Student: The target is a peptidyl-prolyl cis-trans isomerase from Phycisphaerae: METAVAYPQAIIETDKGTITVELWDDVAPNHVKNMLDLGAKGFYDGLGFHRILDNFVIQGGCPNTKEGANGMPGTGGPGYNVNAEFNDKQHEEGVLSMARSADPNSAGSQFFICLSRGGCQHLDGEYTAFGKVIDGMDVVEAIAGVKKDGNGFPEGEMPRMTGGIKAVETA

The starting nanobody, numbered sequentially, is: QVQLVESGGGLVQAGGSLRLSCAASGFTNRYFDMYWYRQAPGKEREWVAAIIFLNFNTEYADSVKGRFTISRDNAKNTVYLQMNSLKPEDTAVYYCYVKAGRDYWGQGTQVTVSA

Backbone model:
């Protein structure tokens, strides 16, 4: 039976523009809640997209990307883990999914946005897909277009979520 | 056409070191996670180490922490397992593993640690 509940939405406010996403709280309720809770606390404010891989992903949300942080980008999280919520959503262009370590139950705050189906199809069922871009894919592509080194780290100014991540409030 | 080829196994005395390699070929991209597993005679295959592409994360089974180091040369799609302070209990066939739509296993390389 189809549940006709509209998905919650969020705005990712970046220095390159605004990305609007829908969040699949039917298949990944804890991941959706985690992103919105962290966003409401200002956790994502000023965090960067530290890893950008052509035809694969843009990845961000690590607290070690904040200006003045001393840790290695990619190694940080919110101090807790979110258990996997693997589901049947395919990792297509614009899909949001959750970074993790080798433990499937190790997601924290870092997420990625898929740039292509071909680059991301191997992630299906192994990473928690939890939403997708519904507006601002041109902003995602602008972030993806920055100059980066061989490991995908931006070489100039790192693109940043200057306005953090904010739930879209219903009227 | 997808192949995982392990090398570097052999016979070594306890306390010694070996470096295993796993060359991955035939994959359409390089963005996959890579793992080492091992299987001793009469035992089930067990996870040893992982390197996660997105986070540059390395993780280890408790039995090998501090002694083994996994690393990856992304340009060559090759993963390495540096095994130090080897013990007789490390004797096993060591397998490289990738999950990329399906399970891919190498043929394995034998490591034998003598007392």
């Amino acid at each position: 039976m189809e549940t006709a509940v509209a998905y919650p939405q969020a705005i990712i406010e970046t220095d390159k523009g605004t990305i609007t996403v829908e969040l699949w709280d039917d298949v990944a309720p804890n991941h959706v809640k985690n992103m919105l809770d962290l966003g409401a606390k200002g956790f994502y404010d000023g965090l960067g997209f530290h890893r950008i891989l052509d035809n694969f992903v843009i990845q961000g949300g690590c607290p070690n990307t904040k200006e003045g942080a001393n840790g290695m980008p990619g190694t940080g999280g919110p101090g807790y883990n979110v258990n996997a919520e693997f589901n049947d959503k395919q990792h297509e262009e614009g899909v949001l999914s959750m970074a993790r370590s080798a433990d499937p139950n190790s997601a924290g705050s870092q997420f990625f946005i898929c740039l292509s189906r071909g680059g991301c199809q191997h992630l299906d069922g192994e990473y928690t897909a939890f939403g997708k871009v519904i507006d601002g894919m041109d902003v995602v592509e602008a972030i993806a277009g920055v100059k980066k080194d061989g490991n995908g780290f931006p070489e100039g100014e790192m693109p940043r979520m200057t306005g953090g991540i904010k739930a879209v409030e219903t009227a | 056409q997808v192949q995982l080829v392990e090398s570097g196994g052999g016979l070594v005395q306890a306390g010694g070191s070996l470096r295993l390699s796993c060359a991955a070929s035939g994959f359409t991209n390089r963005y996959f996670d890579m793992y080492w597993y091992r299987q001793a005679p009469g035992k089930e295959r067990e996870w040893v180490a992982a390197i996660i592409f997105l986070n540059f994360n390395t993780e280890y089974a408790d039995s090998v922490k501090g002694r083994f180091t996994i690393s990856r040369d992304n340009a060559k799609n090759t993963v390495y397992l540096q095994m130090n302070s080897l013990k007789p209990e490390d004797t096993a066939v060591y397998y490289c593993y990738v999950k990329a739509g399906r399970d891919y296993w190498g043929q394995g390389t034998q490591v034998t640690v003598s007392a």

Tutor: All structures and binding effects here are computed predictions, not laboratory measurements.

Student: The binder's Tyr31 touches the target's Leu53, Phe56, Asp54 and His122, and its Glu59 touches Ser101 and Ala102. Does changing both to Asp undermine binding?

Tutor: Yes, severely, in the prediction. No reliable pose emerges. Losing a ring or shortening the acid could each be responsible.

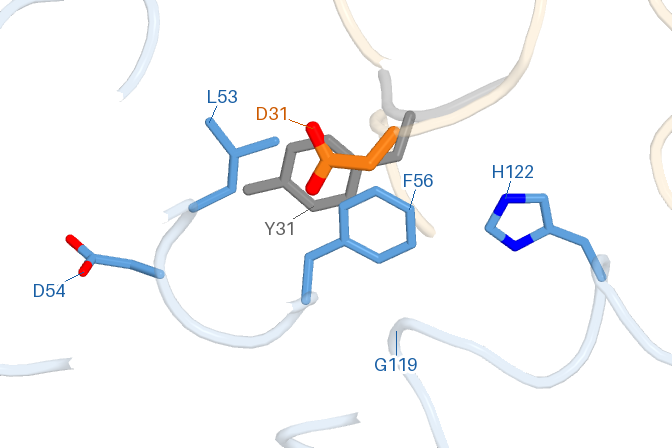
Tyr31 to Asp near target Leu53, Asp54 and Phe56, with the old side chain gray, the new orange and the target blue. Dashes in these pictures mark polar contacts in a single prediction; the text counts only contacts that most of the models share.

Student: In CDR2, the binder's Phe56 rests against target Arg51, Asn151 and Phe153. Does Phe56 to Asn lose or gain affinity?

Tutor: It loses predicted affinity, and the pose becomes uncertain. A small amide probably cannot replace the ring's broad packing.

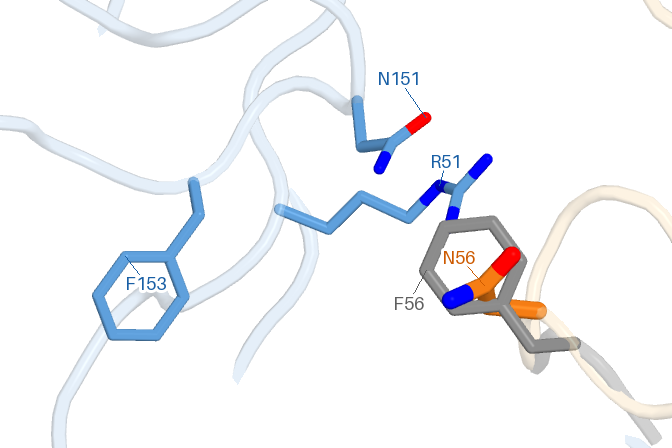
Binder Phe56 to Asn, with target Arg51, Asn151 and Phe153.

Student: Asn57 and Glu59 both contact target Ser101 and Ala102. Do Asn57 to Ala and Glu59 to Leu leave binding unchanged?

Tutor: No, predicted binding falls steeply, with no dependable pose. Neither new side chain can hydrogen-bond to that loop, which may explain it.

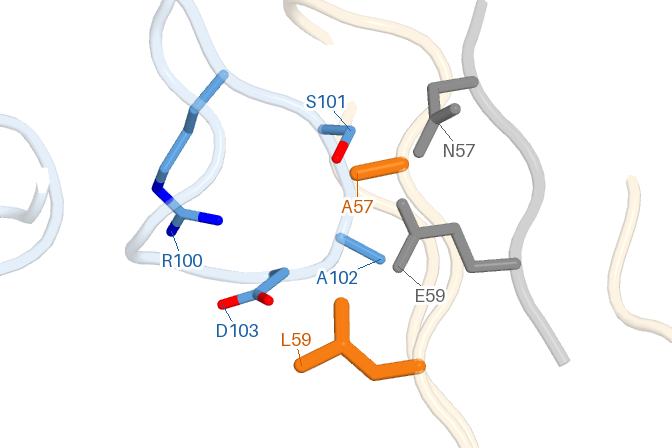
Asn57 to Ala and Glu59 to Leu, with target Ser101 and Ala102.

Student: Phe53 touches target Leu53 and Phe56, and its backbone hydrogen-bonds to Arg51. Could Phe53 to Val give a tighter hold?

Tutor: Yes, the modelled hold is tighter, making this the current lead. Valine keeps the Arg51 bond and the Phe56 contact. The binder's Leu54 backbone switches its bond from Arg51 to Gln59, while Tyr31 and Asn55 each lose a hydrogen bond. Perhaps the smaller residue lets the loop settle differently.

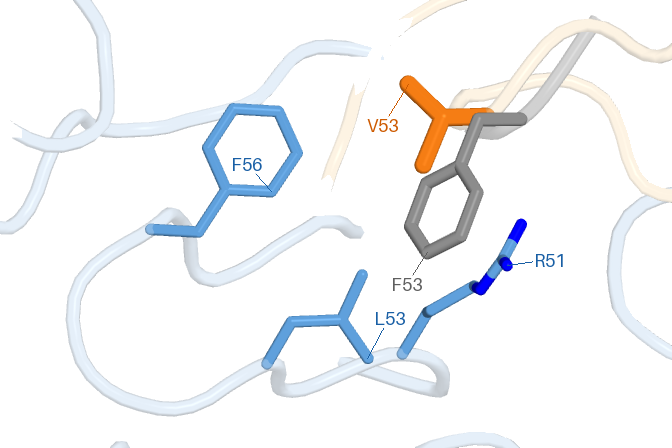
Phe53 to Val, with target Arg51, Leu53 and Phe56.

Student: The binder's Phe56 now lies on target Met72 and Gly74, and Lys99 in CDR3 forms a salt bridge with Glu126. Characterise Phe56 to Asn with Lys99 to Val.

Tutor: Predicted binding is impaired. Asn56 only grazes Arg51, and Val99 touches Glu126 without the charge pairing. Asn56 already hurt alone, so it is the likelier culprit.

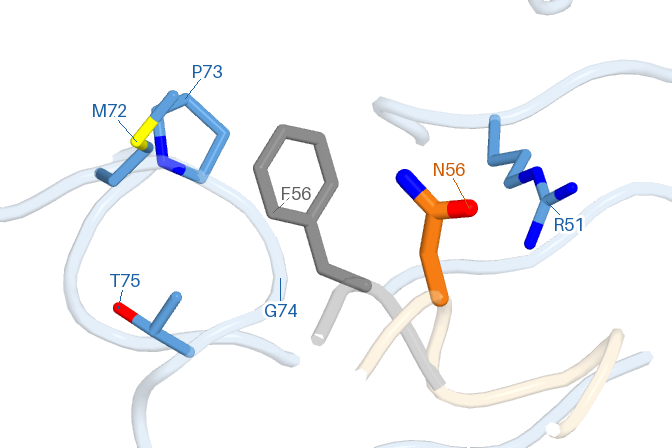
Binder Phe56 to Asn, with target Arg51, Met72 and Gly74.

Student: Phe32 in CDR1 just brushes target His122. Does Phe32 to His make it bind better?

Tutor: No, predicted binding stays about the same, and the current lead stands. His32 packs against His122 and Tyr31 regains its Asp54 bond, but Asn29 loses contacts, possibly cancelling the benefit.

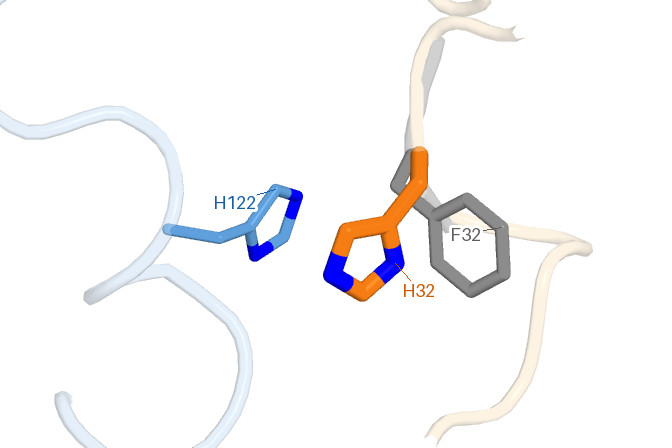
Phe32 to His, with target His122.

Student: Asn55 sits against target Ser101. Does Asn55 to Ala, together with Phe32 to His, undermine the current lead?

Tutor: No, it is predicted to build on it, and both replacements stay. His32 again meets His122, while Ala55 hardly reaches Arg100. Since His32 alone was neutral, alanine seems to make the difference, perhaps by removing an amide that no longer had a hydrogen-bond partner.

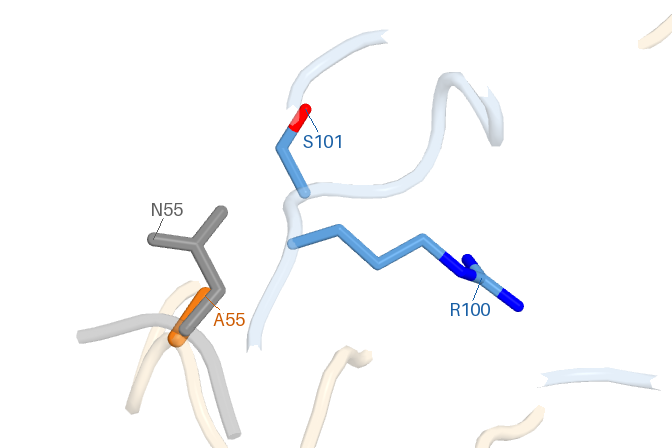
Asn55 to Ala, with target Arg100 and Ser101.

Student: His32 touches His122, and the binder's Phe56 is back against Arg51, Asn151 and Phe153. Is affinity lost or gained with His32 to Asn and Phe56 to Leu?

Tutor: Predicted affinity is lost. Asn32 scarcely meets His122, Leu56 shifts to His50, Arg51 and Gly74, and Tyr31's Asp54 bond goes. Either missing ring could matter.

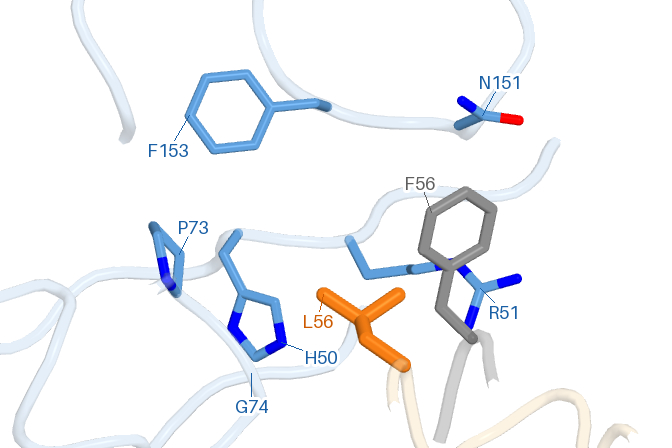
Binder Phe56 to Leu, with target His50, Arg51 and Gly74.

Student: Lys99 pairs with target Glu126, and Ala100 skims His122. Do Lys99 to Val and Ala100 to Asp leave binding unchanged?

Tutor: No, computed binding goes up, and this mutant becomes the current lead. Val99 keeps touching Glu126, and Asp100 packs against His122. The salt bridge appears dispensable, though neither replacement can be credited alone.

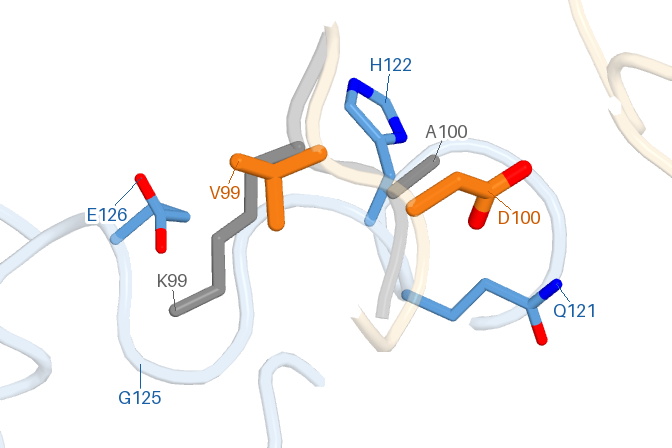
Lys99 to Val and Ala100 to Asp, with target His122 and Glu126.

Student: Glu59 touches Ser101 and bonds to the Ala102 backbone, while Asp100 touches His122. Could Glu59 to Leu with Asp100 to Tyr tighten the hold?

Tutor: No, the predicted hold is far looser, without a credible pose. Every mutant lacking Glu59 has fared badly, suggesting its reach and carboxylate matter, but each carried another replacement too.

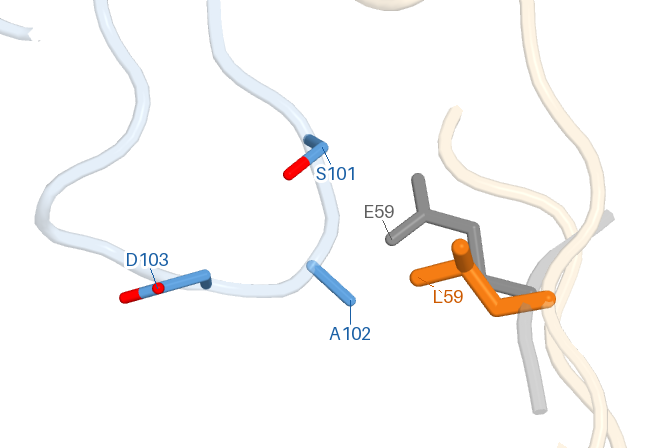
Glu59 to Leu, with target Ser101 and Ala102.

Student: Tyr31 covers target Leu53 and Phe56 and bonds to Asp54, while Ile52 lies against Ser101 and Ala102. Characterise Tyr31 to Asn with Ile52 to Thr.

Tutor: Modelled binding is greatly impaired. Asn31 retains Phe56 and a backbone bond to His122 but loses Leu53 and Asp54. Thr52 leaves its loop and only brushes Arg51. Both probably offer too little nonpolar surface.

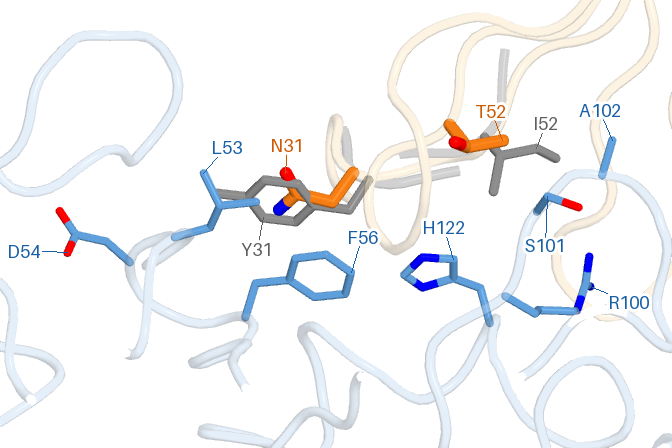
Tyr31 to Asn and Ile52 to Thr, with target Leu53, Phe56, Ser101 and Ala102.

Student: With His32 on His122 and Ile52 on Ser101 and Ala102, do His32 to Lys and Ile52 to Phe improve binding?

Tutor: No, predicted binding is much worse, and no trustworthy pose forms. The phenyl ring may crowd the loop, or lysine may suit His122 poorly.

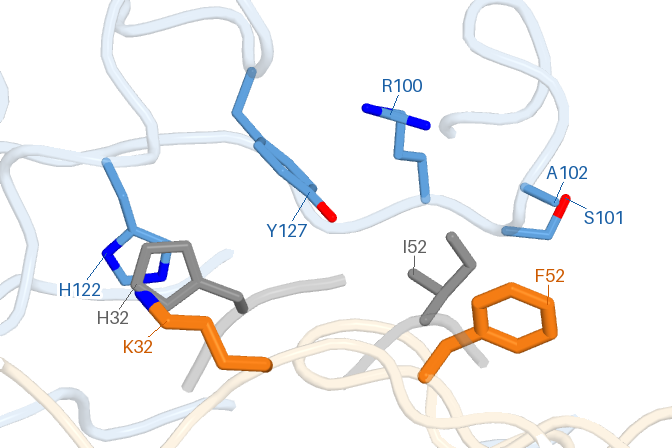
Ile52 to Phe and His32 to Lys, with target Ser101, Ala102 and His122.

Student: Tyr31 packs against Leu53 and Phe56 and hydrogen-bonds to the Asp54 backbone. Does Tyr31 to Phe undermine the current lead?

Tutor: Yes, heavily, according to the prediction. Phe31 keeps the packing and the His122 backbone bond, but has no hydroxyl for Asp54. That points to the hydroxyl, although the Val53 mutant improved while losing the same bond, so the contacts don't fully explain the drop.

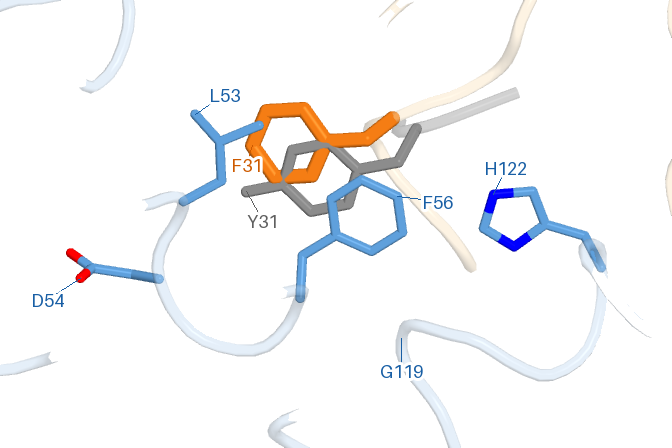
Tyr31 to Phe, with target Leu53, Asp54 and Phe56.

Student: In CDR1, Thr28 grazes target Gly118 and Gln121, while Asn29 bonds to the Gly118 backbone and touches Gly119. Do Thr28 to Pro and Asn29 to Phe lose or gain affinity?

Tutor: They gain predicted affinity and join the current lead. Neither new residue keeps a steady target contact, and the Tyr31 bond to Asp54 and Asp100 packing on His122 both disappear. The contacts don't account for the gain; proline might stiffen the loop.

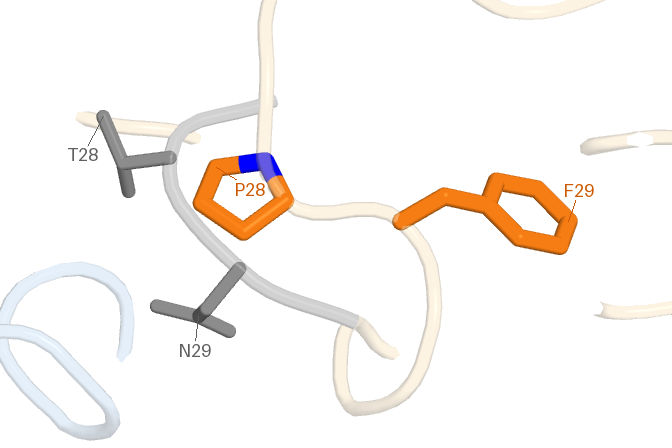
Asn29 to Phe and Thr28 to Pro, with the old binder laid onto the new pose and no target residue close enough to draw.

Student: Ala50 barely reaches target Ala102, and Leu54 nestles among Phe56, Val57, Gln59 and Phe112. Do Ala50 to Leu and Leu54 to Arg leave binding unchanged?

Tutor: No, predicted binding drops sharply, leaving no convincing pose. Burying a charge in that largely nonpolar pocket is probably costly, though Leu50 may also crowd its surroundings.

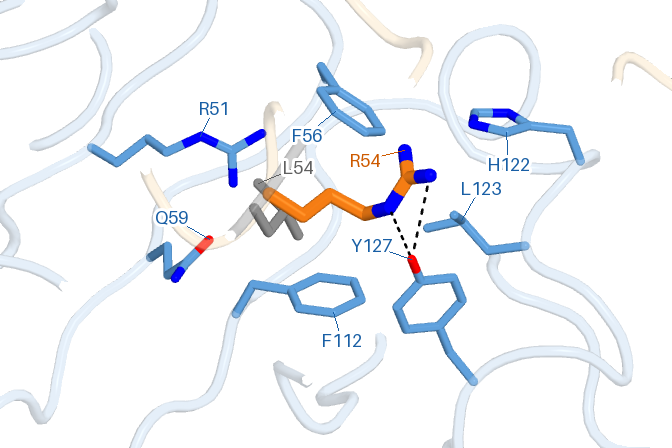
Leu54 to Arg, with target Phe56, Gln59 and Phe112.

Student: Asp33 hydrogen-bonds to target Tyr127. Could Asp33 to Tyr give a tighter hold?

Tutor: No, the computed hold is far looser, and the pose is unresolved. A bulky ring likely fits badly where a short carboxylate accepted the hydrogen bond.

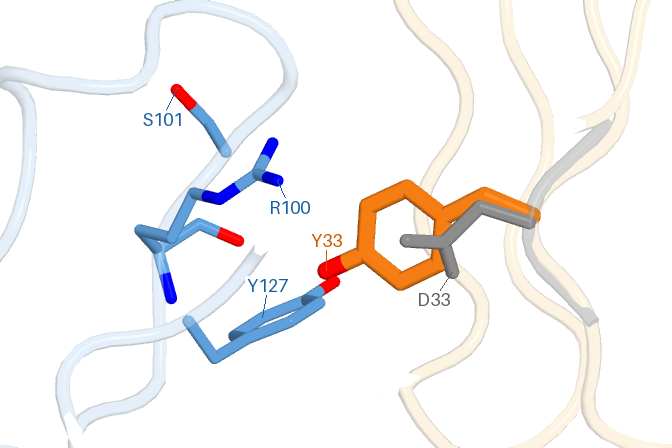
Asp33 to Tyr, laid onto the earlier design's pose, with target Arg100, Ser101 and Tyr127.

Student: Which design comes out best overall?

Tutor: The one carrying Pro28, Phe29, His32, Val53, Ala55, Val99 and Asp100. It has a confident modelled interface and is predicted to bind far better than the start: QVQLVESGGGLVQAGGSLRLSCAASGFPFRYHDMYWYRQAPGKEREWVAAIIVLAFNTEYADSVKGRFTISRDNAKNTVYLQMNSLKPEDTAVYYCYVVDGRDYWGQGTQVTVSA

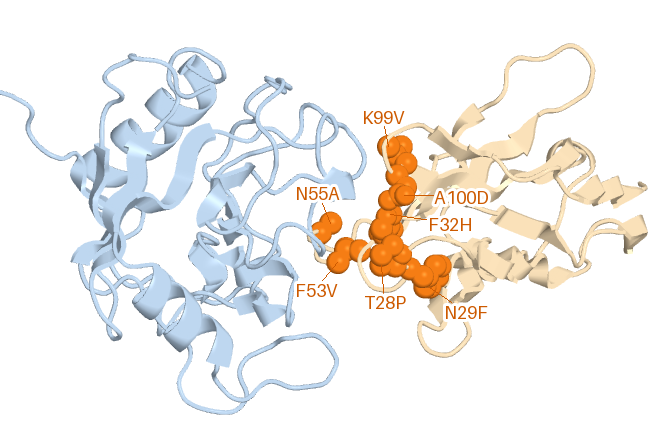
The final complex, target pale blue and binder pale orange, with side chains that differ from the start as orange spheres.

Student: What does this target want from a binder?

Tutor: In CDR1, the predictions favor tyrosine at 31 against target Leu53 and Phe56, a ring at 32 beside His122, and a short acid at 33 for Tyr127. In CDR2, they favor nonpolar Leu54 in the pocket by Phe112, an aromatic at 56 near Met72, Gly74 and Thr75, and Ile52 and Glu59 against Ser101 and Ala102. Compact residues suit 53, whose backbone bonds to Arg51, and 55. Val99 can meet Glu126 without a salt bridge.

They disfavor losing Tyr31's hydroxyl, adding bulk at 33, or putting a small polar residue at 56. With less certainty, since these came paired with other replacements, they also argue against a charge at 54, resizing Ile52, or giving up Glu59.